The target was an Immunity protein 35 domain-containing protein from Kingella denitrificans, or possibly one domain of it. The site spanned helices and neighbouring strands, combining aromatic and aliphatic side chains with acidic and basic ones.

Target sequence: MIEKKSMITFDEAYKSVKTAIRDLEADVRIISVRPFVDGWIFEYQDIEFLNHCDYISMLLDTPYILMDKHTQEIFFVYLKPDGLETFLDDYHHKSDYIEKGIIIPYIPSKNIEN

Starting antibody Fv: VH: EVQLVQSGAEVKKPGESLKISCKGSGYDFEIFSIGWVRQMPGKGLEWMGYIQPEDSKTRYSEKFKVQVTISADKSISTAYLQWSSLKASDTAMYYCARDLLGFIEEREANVWGQGTLVTVSS VL: DIVMTQTPLSLSVTPGQPASISCRSSQSLLDEFGDNLLHWYLQKPGQSPQLLIYEASYRASGVPDRFSGSGSGTDFTLKISRVEAEDVGVYYCMQSLEGTVTFGQGTKVEIK

The predicted pose of the binder on its target:
């Protein structure tokens, strides 16, 4: 039996998204996941804020992280909740949002060899 | 508010099948994994496996891989642990637990069900 | 298979005194992000387990600050600065590296 692996699993997506957010911020953790038809939306926060309610450590204005389960692409989505809903309804036109700088493709760190 | 409620105690005979349940409420069931943990009388905790309800992907401990089936029905926010043929050595307390792998850092702590006692005897 | 070894297996403590429990893994529990995937649970008599410490040193929500965790790699310690009557039960360390879970054999803590 040949297994068709056209879509990333949630566990694989989680790991990829964790890599992307840890590239941006040293000590962050995923705090929310929301599925949609083409993938998942993630949110994150600083671990010291989460553990101690330390508002000095609280991250503000973080993007939503979108993982496309078909293409495995990751996007930083700089929208407020209402704008996010509109964008997800209009996801097939995401290239227009990228052109406007609202949605920023994550480019994985280049291969780094010591 | 976040709860995992398990089905009631079971008394069975060797060779019988059994399916016990774990119903989640107060949260989005499909985005958190559900793990199953066995505790034999007077013994410690043993992880059996987990399911991700979102994509139905499962992973099992090698010890339990062929002995049980883990499944979920996300339309009713319920995970299941199932035996096709019980043995006396399956007598134990069985717990379900949310997100043992710690994927989602949420203010509410890791949540466990109340346990289901399964007794298998002649 | 990762083996988790707790010491001691039983501990009798005078109320108000400190307690310390050790957990050793057969291999490093550091993941690719540098996080220690080692957690501590308490199972009070007649209850389900509850999370105390995650990722070696972070307290779970609602856990009193008399509980602390430390260590890295293969050697970890749970400390209770002042044991209270409500702290009685069995303490387990648990690893979650690479999508699998293993519990230690447990440490029973009693008040003497």
């Amino acid at each position: 039996m040949i297994e068709k692996k056209s879509m990333i699993t949630f566990d694989e997506a989680y790991k990829s998204v964790k890599t992307a957010i840890r590239d941006l911020e040293a000590d962050v953790r995923i705090i929310s996941v929301r599925p949609f038809v083409d993938g998942w939306i993630f949110e994150y926060q600083d671990i010291e804020f989460l553990n101690h309610c330390d508002y000095i450590s609280m991250l503000l204005d973080t993007p939503y992280i979108l993982m496309d389960k078909h293409t495995q692409e990751i996007f930083f989505v700089y929208l407020k909740p209402d704008g996010l809903e509109t964008f997800l309804d209009d996801y097939h036109h995401k290239s227009d949002y990228i052109e406007k700088g609202i949605i920023i493709p994550y480019i994985p760190s280049k291969n780094i060899e010591n | 508010e976040v709860q995992l409620v398990q089905s009631g105690a079971e008394v069975k005979k060797p060779g019988e099948s059994l399916k016990i349940s774990c119903k989640g409420s107060g949260y989005d069931f499909e985005i958190f994994s559900i793990g199953w943990v066995r505790q034999m009388p007077g013994k410690g905790l043993e992880w059996m496996g987990y399911i991700q309800p979102e994509d139905s992907k499962t992973r099992y401990s090698e010890k339990f891989k062929v002995q049980v089936t883990i499944s979920a029905d996300k339309s009713i926010s319920t995970a299941y642990l199932q035996w096709s043929s019980l043995k006396a050595s399956d007598t134990a307390m069985y717990y379900c637990a949310r997100d043992l792998l710690g994927f989602i850092e949420e203010r509410e702590a890791n949540v466990w069900g109340q346990g289901t006692l399964v007794t298998v005897s002649s | 298979d990762i083996v988790m070894t707790q010491t001691p297996l039983s501990l009798s403590v005078t109320p108000g005194q400190p307690a310390s429990i050790s957990c050793r893994s057969s291999q490093s529990l550091l993941d690719e992000f540098g996080d220690n995937l080692l957690h501590w649970y308490l199972q009070k008599p007649g209850q389900s387990p509850q999370l105390l410490i995650y990722e070696a040193s972070y307290r779970a929500s609602g856990v009193p600050d008399r509980f602390s965790g430390s260590g890295s790699g293969t050697d970890f310690t749970l400390k209770i600065s002042r044991v209270e009557a409500e702290d009685v039960g069995v303490y387990y360390c648990m690893q979650s590296l690479e999508g699998t879970v293993t519990f230690g054999q447990g440490t029973k803590v009693e008040i003497k």

Antibody residues carry the prefix H: or L: for the heavy or light chain and are numbered sequentially along each; residues without a prefix belong to the target. Every structure and binding effect described here was predicted by computation, not measured.

The first step changed H:glutamate 105 to glycine in CDR-H3. The glutamate had rested against Arg29 and Leu50 while its backbone hydrogen-bonded to that of Ile30. The variant was predicted to bind worse and was dropped. Glycine only grazed Ile30, and CDR-H2 lost contacts with Phe10 and Trp40. Removing the side chain and loosening the backbone probably unsettled the loop's pairing with the target strand.

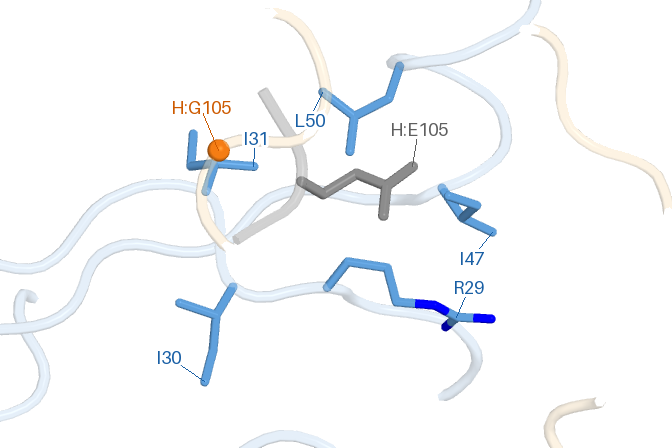
H:glutamate 105 to glycine, with the old side chain in gray, the new residue in orange and the target's Arg29, Ile30 and Leu50 in blue. In every panel, a dashed line is a polar contact in that particular model; only those that persist from model to model count as bonds in the text.

The second step took L:phenylalanine 33 to tyrosine in CDR-L1, where the ring had lain across Lys18, Thr19 and Arg22. Predicted binding was essentially unchanged, so phenylalanine stayed. Tyrosine kept the packing and hydrogen-bonded to Thr19 and the Lys15 backbone, but its own backbone no longer bonded to Arg22, perhaps an even trade.

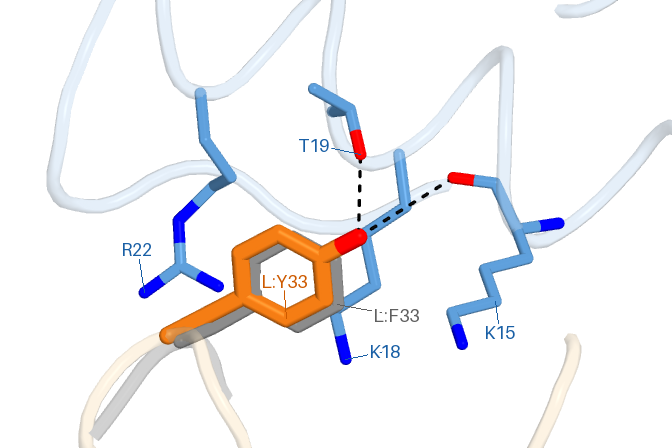
L:phenylalanine 33 to tyrosine, beside Lys15, Lys18, Thr19 and Arg22.

Next came H:phenylalanine 103 to valine in CDR-H3 with L:tyrosine 58 to phenylalanine in CDR-L2. H:Phe103 had touched Phe10, Asp11 and Tyr14, and L:Tyr58 had touched Ile47 and Asn51. The pair brought a predicted loss and was discarded. L:Phe58 preserved its packing, but valine fell short of Asp11, and H:Tyr50 lost its hydrogen bond to that residue. The valine was the likelier cause, though neither substitution was tested alone.

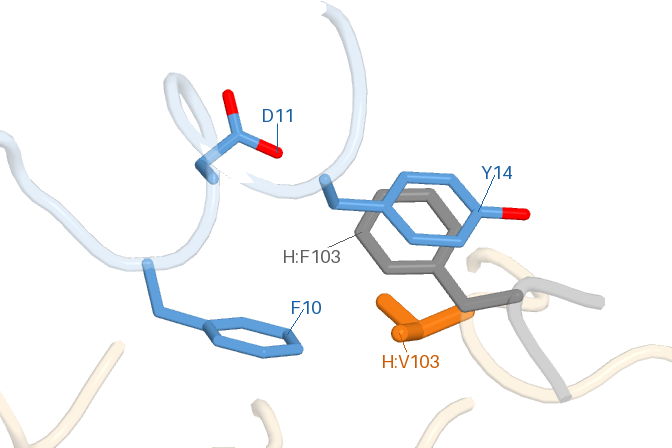
H:phenylalanine 103 to valine, facing Phe10, Asp11 and Tyr14.

The fourth step changed L:glutamate 55 to aspartate, at a CDR-L2 position salt-bridged to Arg29. This was predicted to diminish binding, and glutamate was retained. The bridge survived, while H:Glu54 lost its hydrogen bond to Trp40. The shorter acid may have shifted the antibody, but the local contacts did not explain the result.

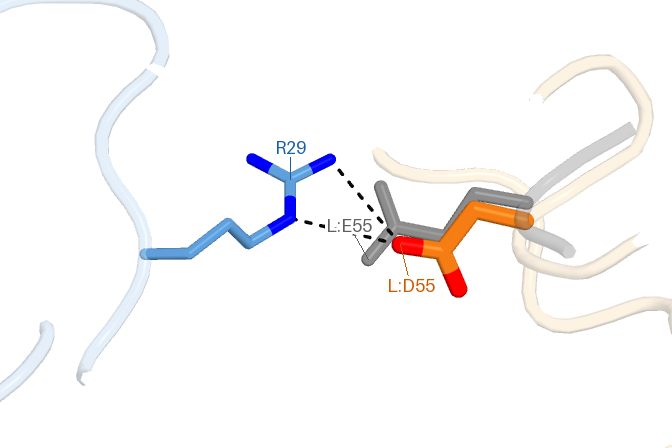
L:glutamate 55 to aspartate, opposite Arg29.

In the same loop, L:arginine 59 to proline replaced a residue whose backbone had hydrogen-bonded to Asn51. Predicted binding held level, and the substitution was not adopted. Proline merely brushed Asn51, suggesting that the bond had contributed little.

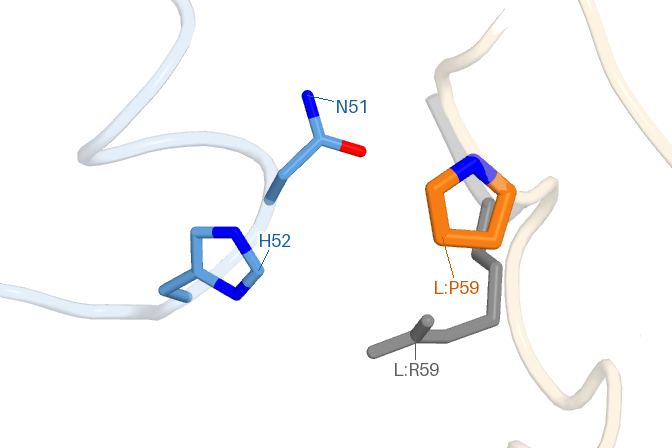
L:arginine 59 to proline, near Asn51 and His52.

The sixth step combined H:aspartate 55 to leucine in CDR-H2 with L:tyrosine 58 to glutamine. The aspartate had hydrogen-bonded to the Phe10 backbone, and the tyrosine had leaned on Ile47 and Asn51. A large predicted loss ruled the pair out. Leucine lay against Thr9 but could not replace the hydrogen bond, while glutamine still touched Ile47 and bonded to Asn51. Losing a polar anchor, an aromatic surface or both could have been responsible.

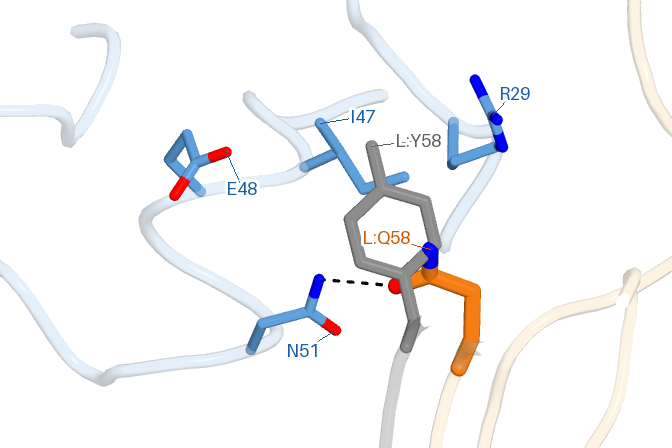
L:tyrosine 58 to glutamine, with Arg29, Ile47, Glu48 and Asn51.

In CDR-L1, L:aspartate 31 to tyrosine was then paired with L:phenylalanine 33 to methionine. The aspartate had only skimmed Lys18, whereas the phenylalanine had covered Lys18, Thr19 and Arg22. The variant was predicted to bind far worse and was set aside. It could not be placed reliably on the target, so its contacts were unknown. Removing an acid and a flat ring beside this basic helix may have been costly.

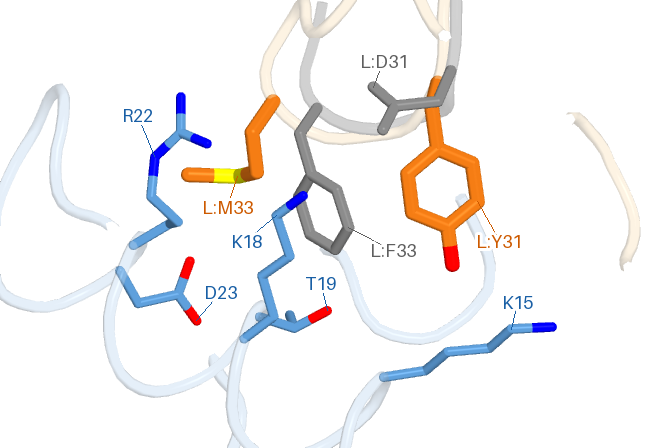
L:aspartate 31 to tyrosine and L:phenylalanine 33 to methionine, near Lys15, Lys18, Thr19 and Arg22.

The eighth step joined H:glutamate 105 to tyrosine with L:phenylalanine 33 to lysine. The glutamate had met Arg29, Ile30 and Leu50, and the ring had met Lys18, Thr19 and Arg22. Together the substitutions were predicted to diminish binding sharply, and neither was kept. No dependable binding geometry emerged. Plausibly, adding positive charge and removing negative charge suited this lysine- and arginine-rich surface poorly.

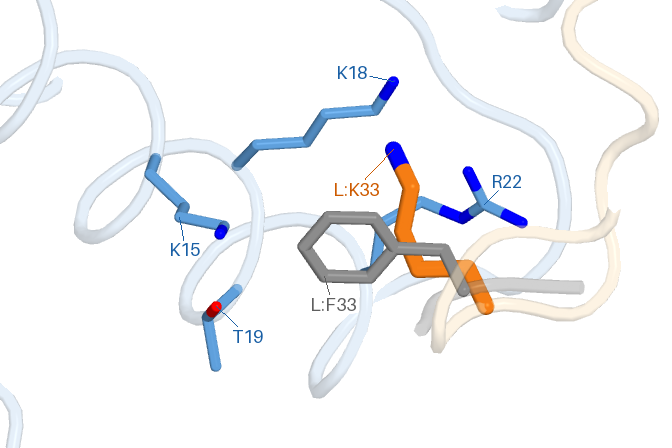
L:phenylalanine 33 to lysine, laid onto the earlier design's pose beside Lys15, Lys18, Thr19 and Arg22.

H:glutamate 105 to serine followed, together with L:aspartate 31 to tryptophan. The first acid had engaged Arg29, Ile30 and Leu50, and the second had sat just within reach of Lys18. The predicted loss was large, leaving the starting antibody as the best design so far. The complex was too uncertain for contacts to be read. Both substitutions removed negative charge near basic residues, and tryptophan may also have crowded its loop.

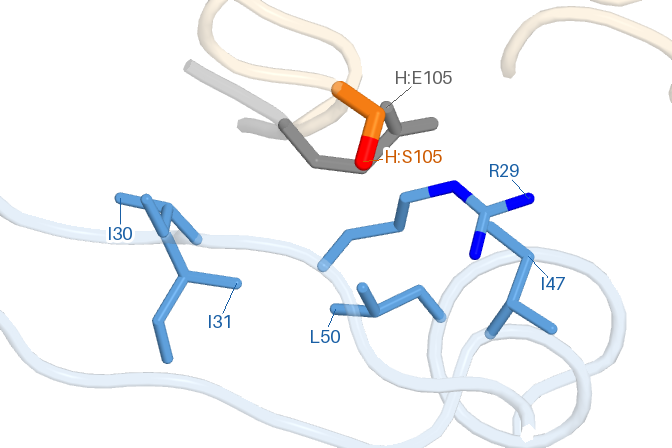
H:glutamate 105 to serine, overlaid on the earlier design's pose near Arg29, Ile30 and Leu50.

The tenth step changed H:phenylalanine 103 to tyrosine, where the ring had nestled against Phe10, Asp11 and Tyr14. This variant was predicted to bind better and became the best design so far. Tyrosine still pressed against Asp11 and Tyr14, kept its backbone bond to Tyr14 and added a hydrogen bond to Asp11. Its hydroxyl probably gave the carboxylate a partner without sacrificing the aromatic fit.

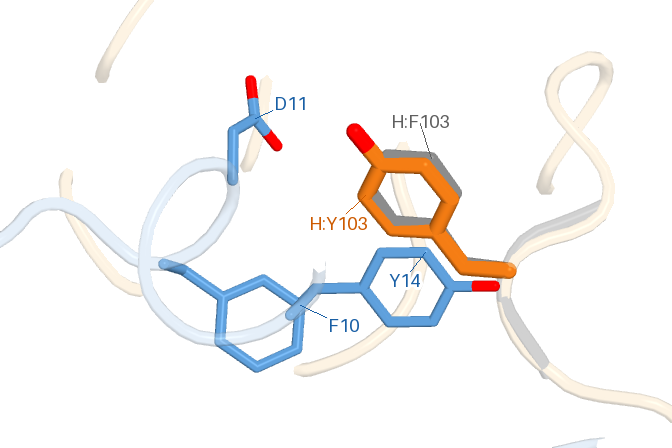
H:phenylalanine 103 to tyrosine, among Phe10, Asp11 and Tyr14.

On that background, H:aspartate 55 to threonine was combined with H:tyrosine 103 to valine. The old side chains had hydrogen-bonded to the Phe10 backbone and to Asp11, respectively. The combination was predicted to bind far worse and was rejected. Threonine found no lasting contact, valine touched Phe10 and Tyr14 but not Asp11, and H:Glu54 came away from Trp40. The heavy chain's hold on this patch seemed to have loosened broadly.

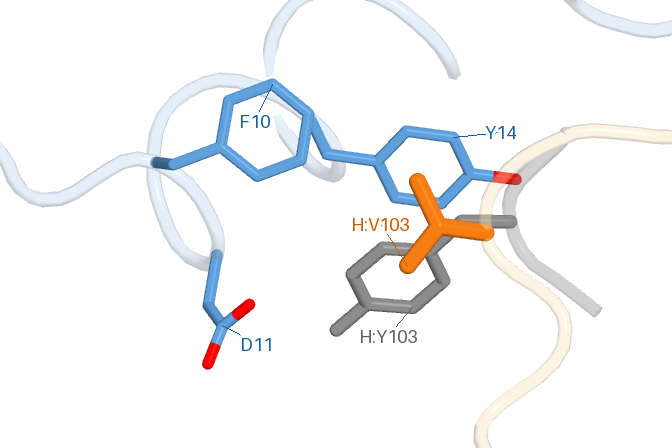
H:tyrosine 103 to valine, beside Phe10, Asp11 and Tyr14.

The twelfth step took H:glutamine 52 to glutamate, at a CDR-H2 position that had rested on Phe10. The result was a large predicted loss, so glutamine stayed. The new carboxylate sat close to Asp11, and H:Glu54 lost contact with Trp40. Because glutamine and glutamate are almost the same shape, repulsion between like charges was the likely cause.

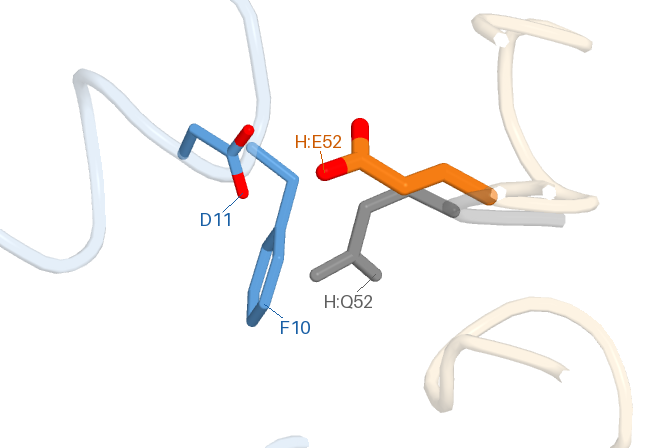
H:glutamine 52 to glutamate, next to Phe10 and Asp11.

Then H:tyrosine 103 to isoleucine was tried with L:phenylalanine 33 to threonine. The tyrosine had engaged Asp11 and Tyr14, and the phenylalanine had spanned Lys18, Thr19 and Arg22. The pair was predicted to diminish binding greatly and went no further. Isoleucine retained only the backbone bond to Tyr14, and threonine missed Thr19. New light-chain salt bridges to Lys15 and Lys18 apparently could not make up for the missing rings.

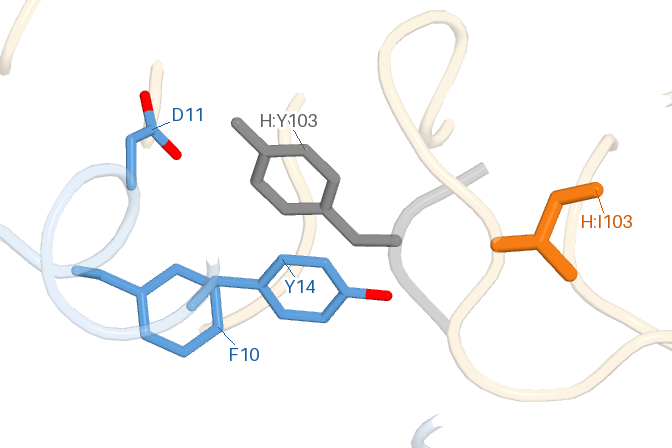
H:tyrosine 103 to isoleucine, facing Phe10, Asp11 and Tyr14.

The fourteenth step changed L:tyrosine 54 to lysine, a framework position that hydrogen-bonded to Asn51 in the best design so far. There was no clear predicted gain or loss, and lysine was not carried forward. It scarcely reached Asn51, and L:Arg59 lost its backbone bond there too, again suggesting that bonds to Asn51 mattered little.

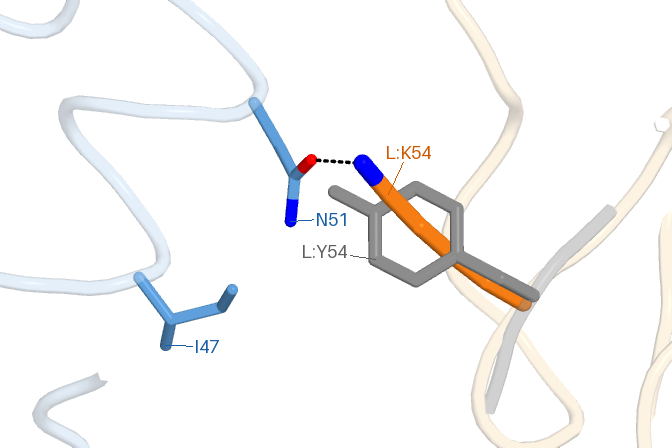
L:tyrosine 54 to lysine, near Ile47 and Asn51.

In CDR-H1, H:isoleucine 31 to phenylalanine enlarged a side chain that had touched Val33 and Pro35. The variant was predicted to bind about as well, so isoleucine remained. The ring additionally reached Phe10, Arg34 and Trp40, but H:Glu30 left Pro35 and H:Ile104 left Val33. What it gained may have been offset by what those residues gave up.

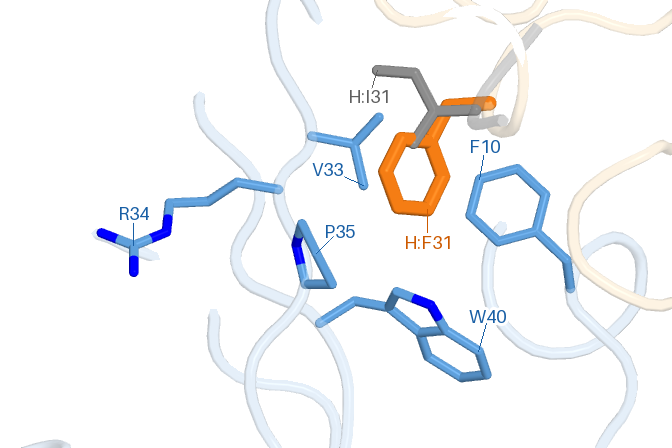
H:isoleucine 31 to phenylalanine, with Phe10, Val33, Arg34, Pro35 and Trp40.

The sixteenth step paired H:glutamate 54 to asparagine in CDR-H2 with L:tyrosine 54 to histidine. The glutamate had lain against Trp40 and hydrogen-bonded to it, and the tyrosine had bonded to Asn51. The pair was predicted to boost binding, and both were kept. Asparagine preserved the Trp40 interactions, while histidine made only glancing contact with Asn51. Shedding a negative charge from the loop facing Asp11 may have helped, but the contacts did not explain the gain, and neither substitution was isolated.

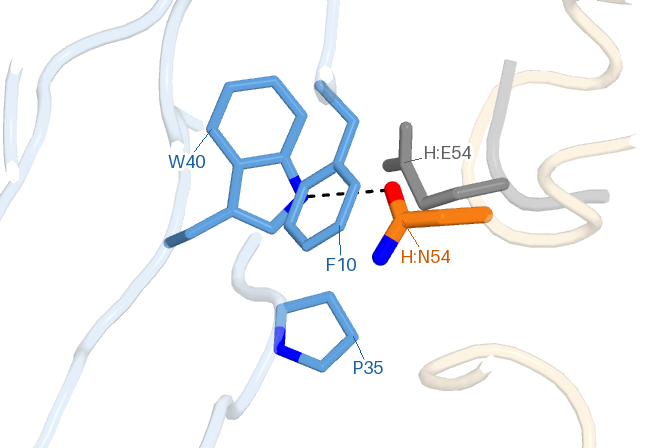
H:glutamate 54 to asparagine, beside Phe10, Pro35 and Trp40.

The best design overall carried H:Tyr103, H:Asn54 and L:His54. It was predicted to bind better than the starting antibody, with moderate confidence in its modelled interface.

Final design: VH: EVQLVQSGAEVKKPGESLKISCKGSGYDFEIFSIGWVRQMPGKGLEWMGYIQPNDSKTRYSEKFKVQVTISADKSISTAYLQWSSLKASDTAMYYCARDLLGYIEEREANVWGQGTLVTVSS VL: DIVMTQTPLSLSVTPGQPASISCRSSQSLLDEFGDNLLHWYLQKPGQSPQLLIHEASYRASGVPDRFSGSGSGTDFTLKISRVEAEDVGVYYCMQSLEGTVTFGQGTKVEIK

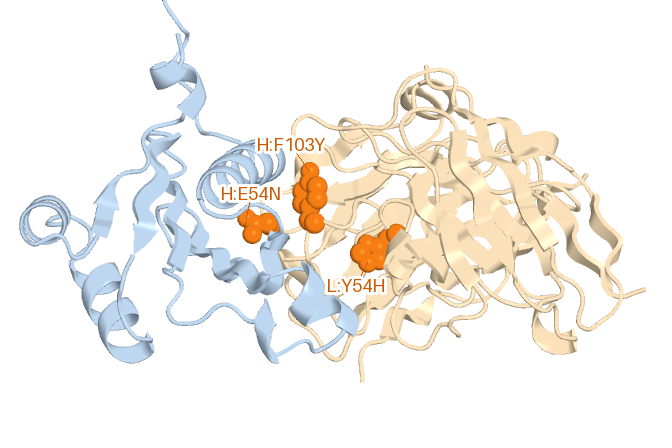
The final complex, with the target in pale blue, the antibody in pale orange and the substituted side chains as orange spheres.

Against this target, the predictions favored an antibody matched to two differently charged patches. Around Phe10, Asp11, Tyr14 and Trp40, they preferred a hydrogen-bonding aromatic ring at H:103, supported by the neutral polar groups of H:Tyr50, H:Gln52 and H:Asn54, with H:Asp55 bonding to the Phe10 backbone. Around Lys15, Lys18, Arg22 and Arg29, the favored designs kept the acids L:Glu32, L:Asp35, L:Glu55 and H:Glu105, plus phenylalanine or tyrosine at L:33. Hydrophobic side chains at H:31 and H:104 covered the strand surface, while hydrogen bonds to Asn51 appeared dispensable. The predictions argued against an acid at H:52, a shorter acid at L:55 and glycine at H:105. Less certainly, because the evidence came from paired substitutions, they also disfavored non-aromatic residues at H:103 or L:33 and replacement of H:Asp55 or L:Asp31.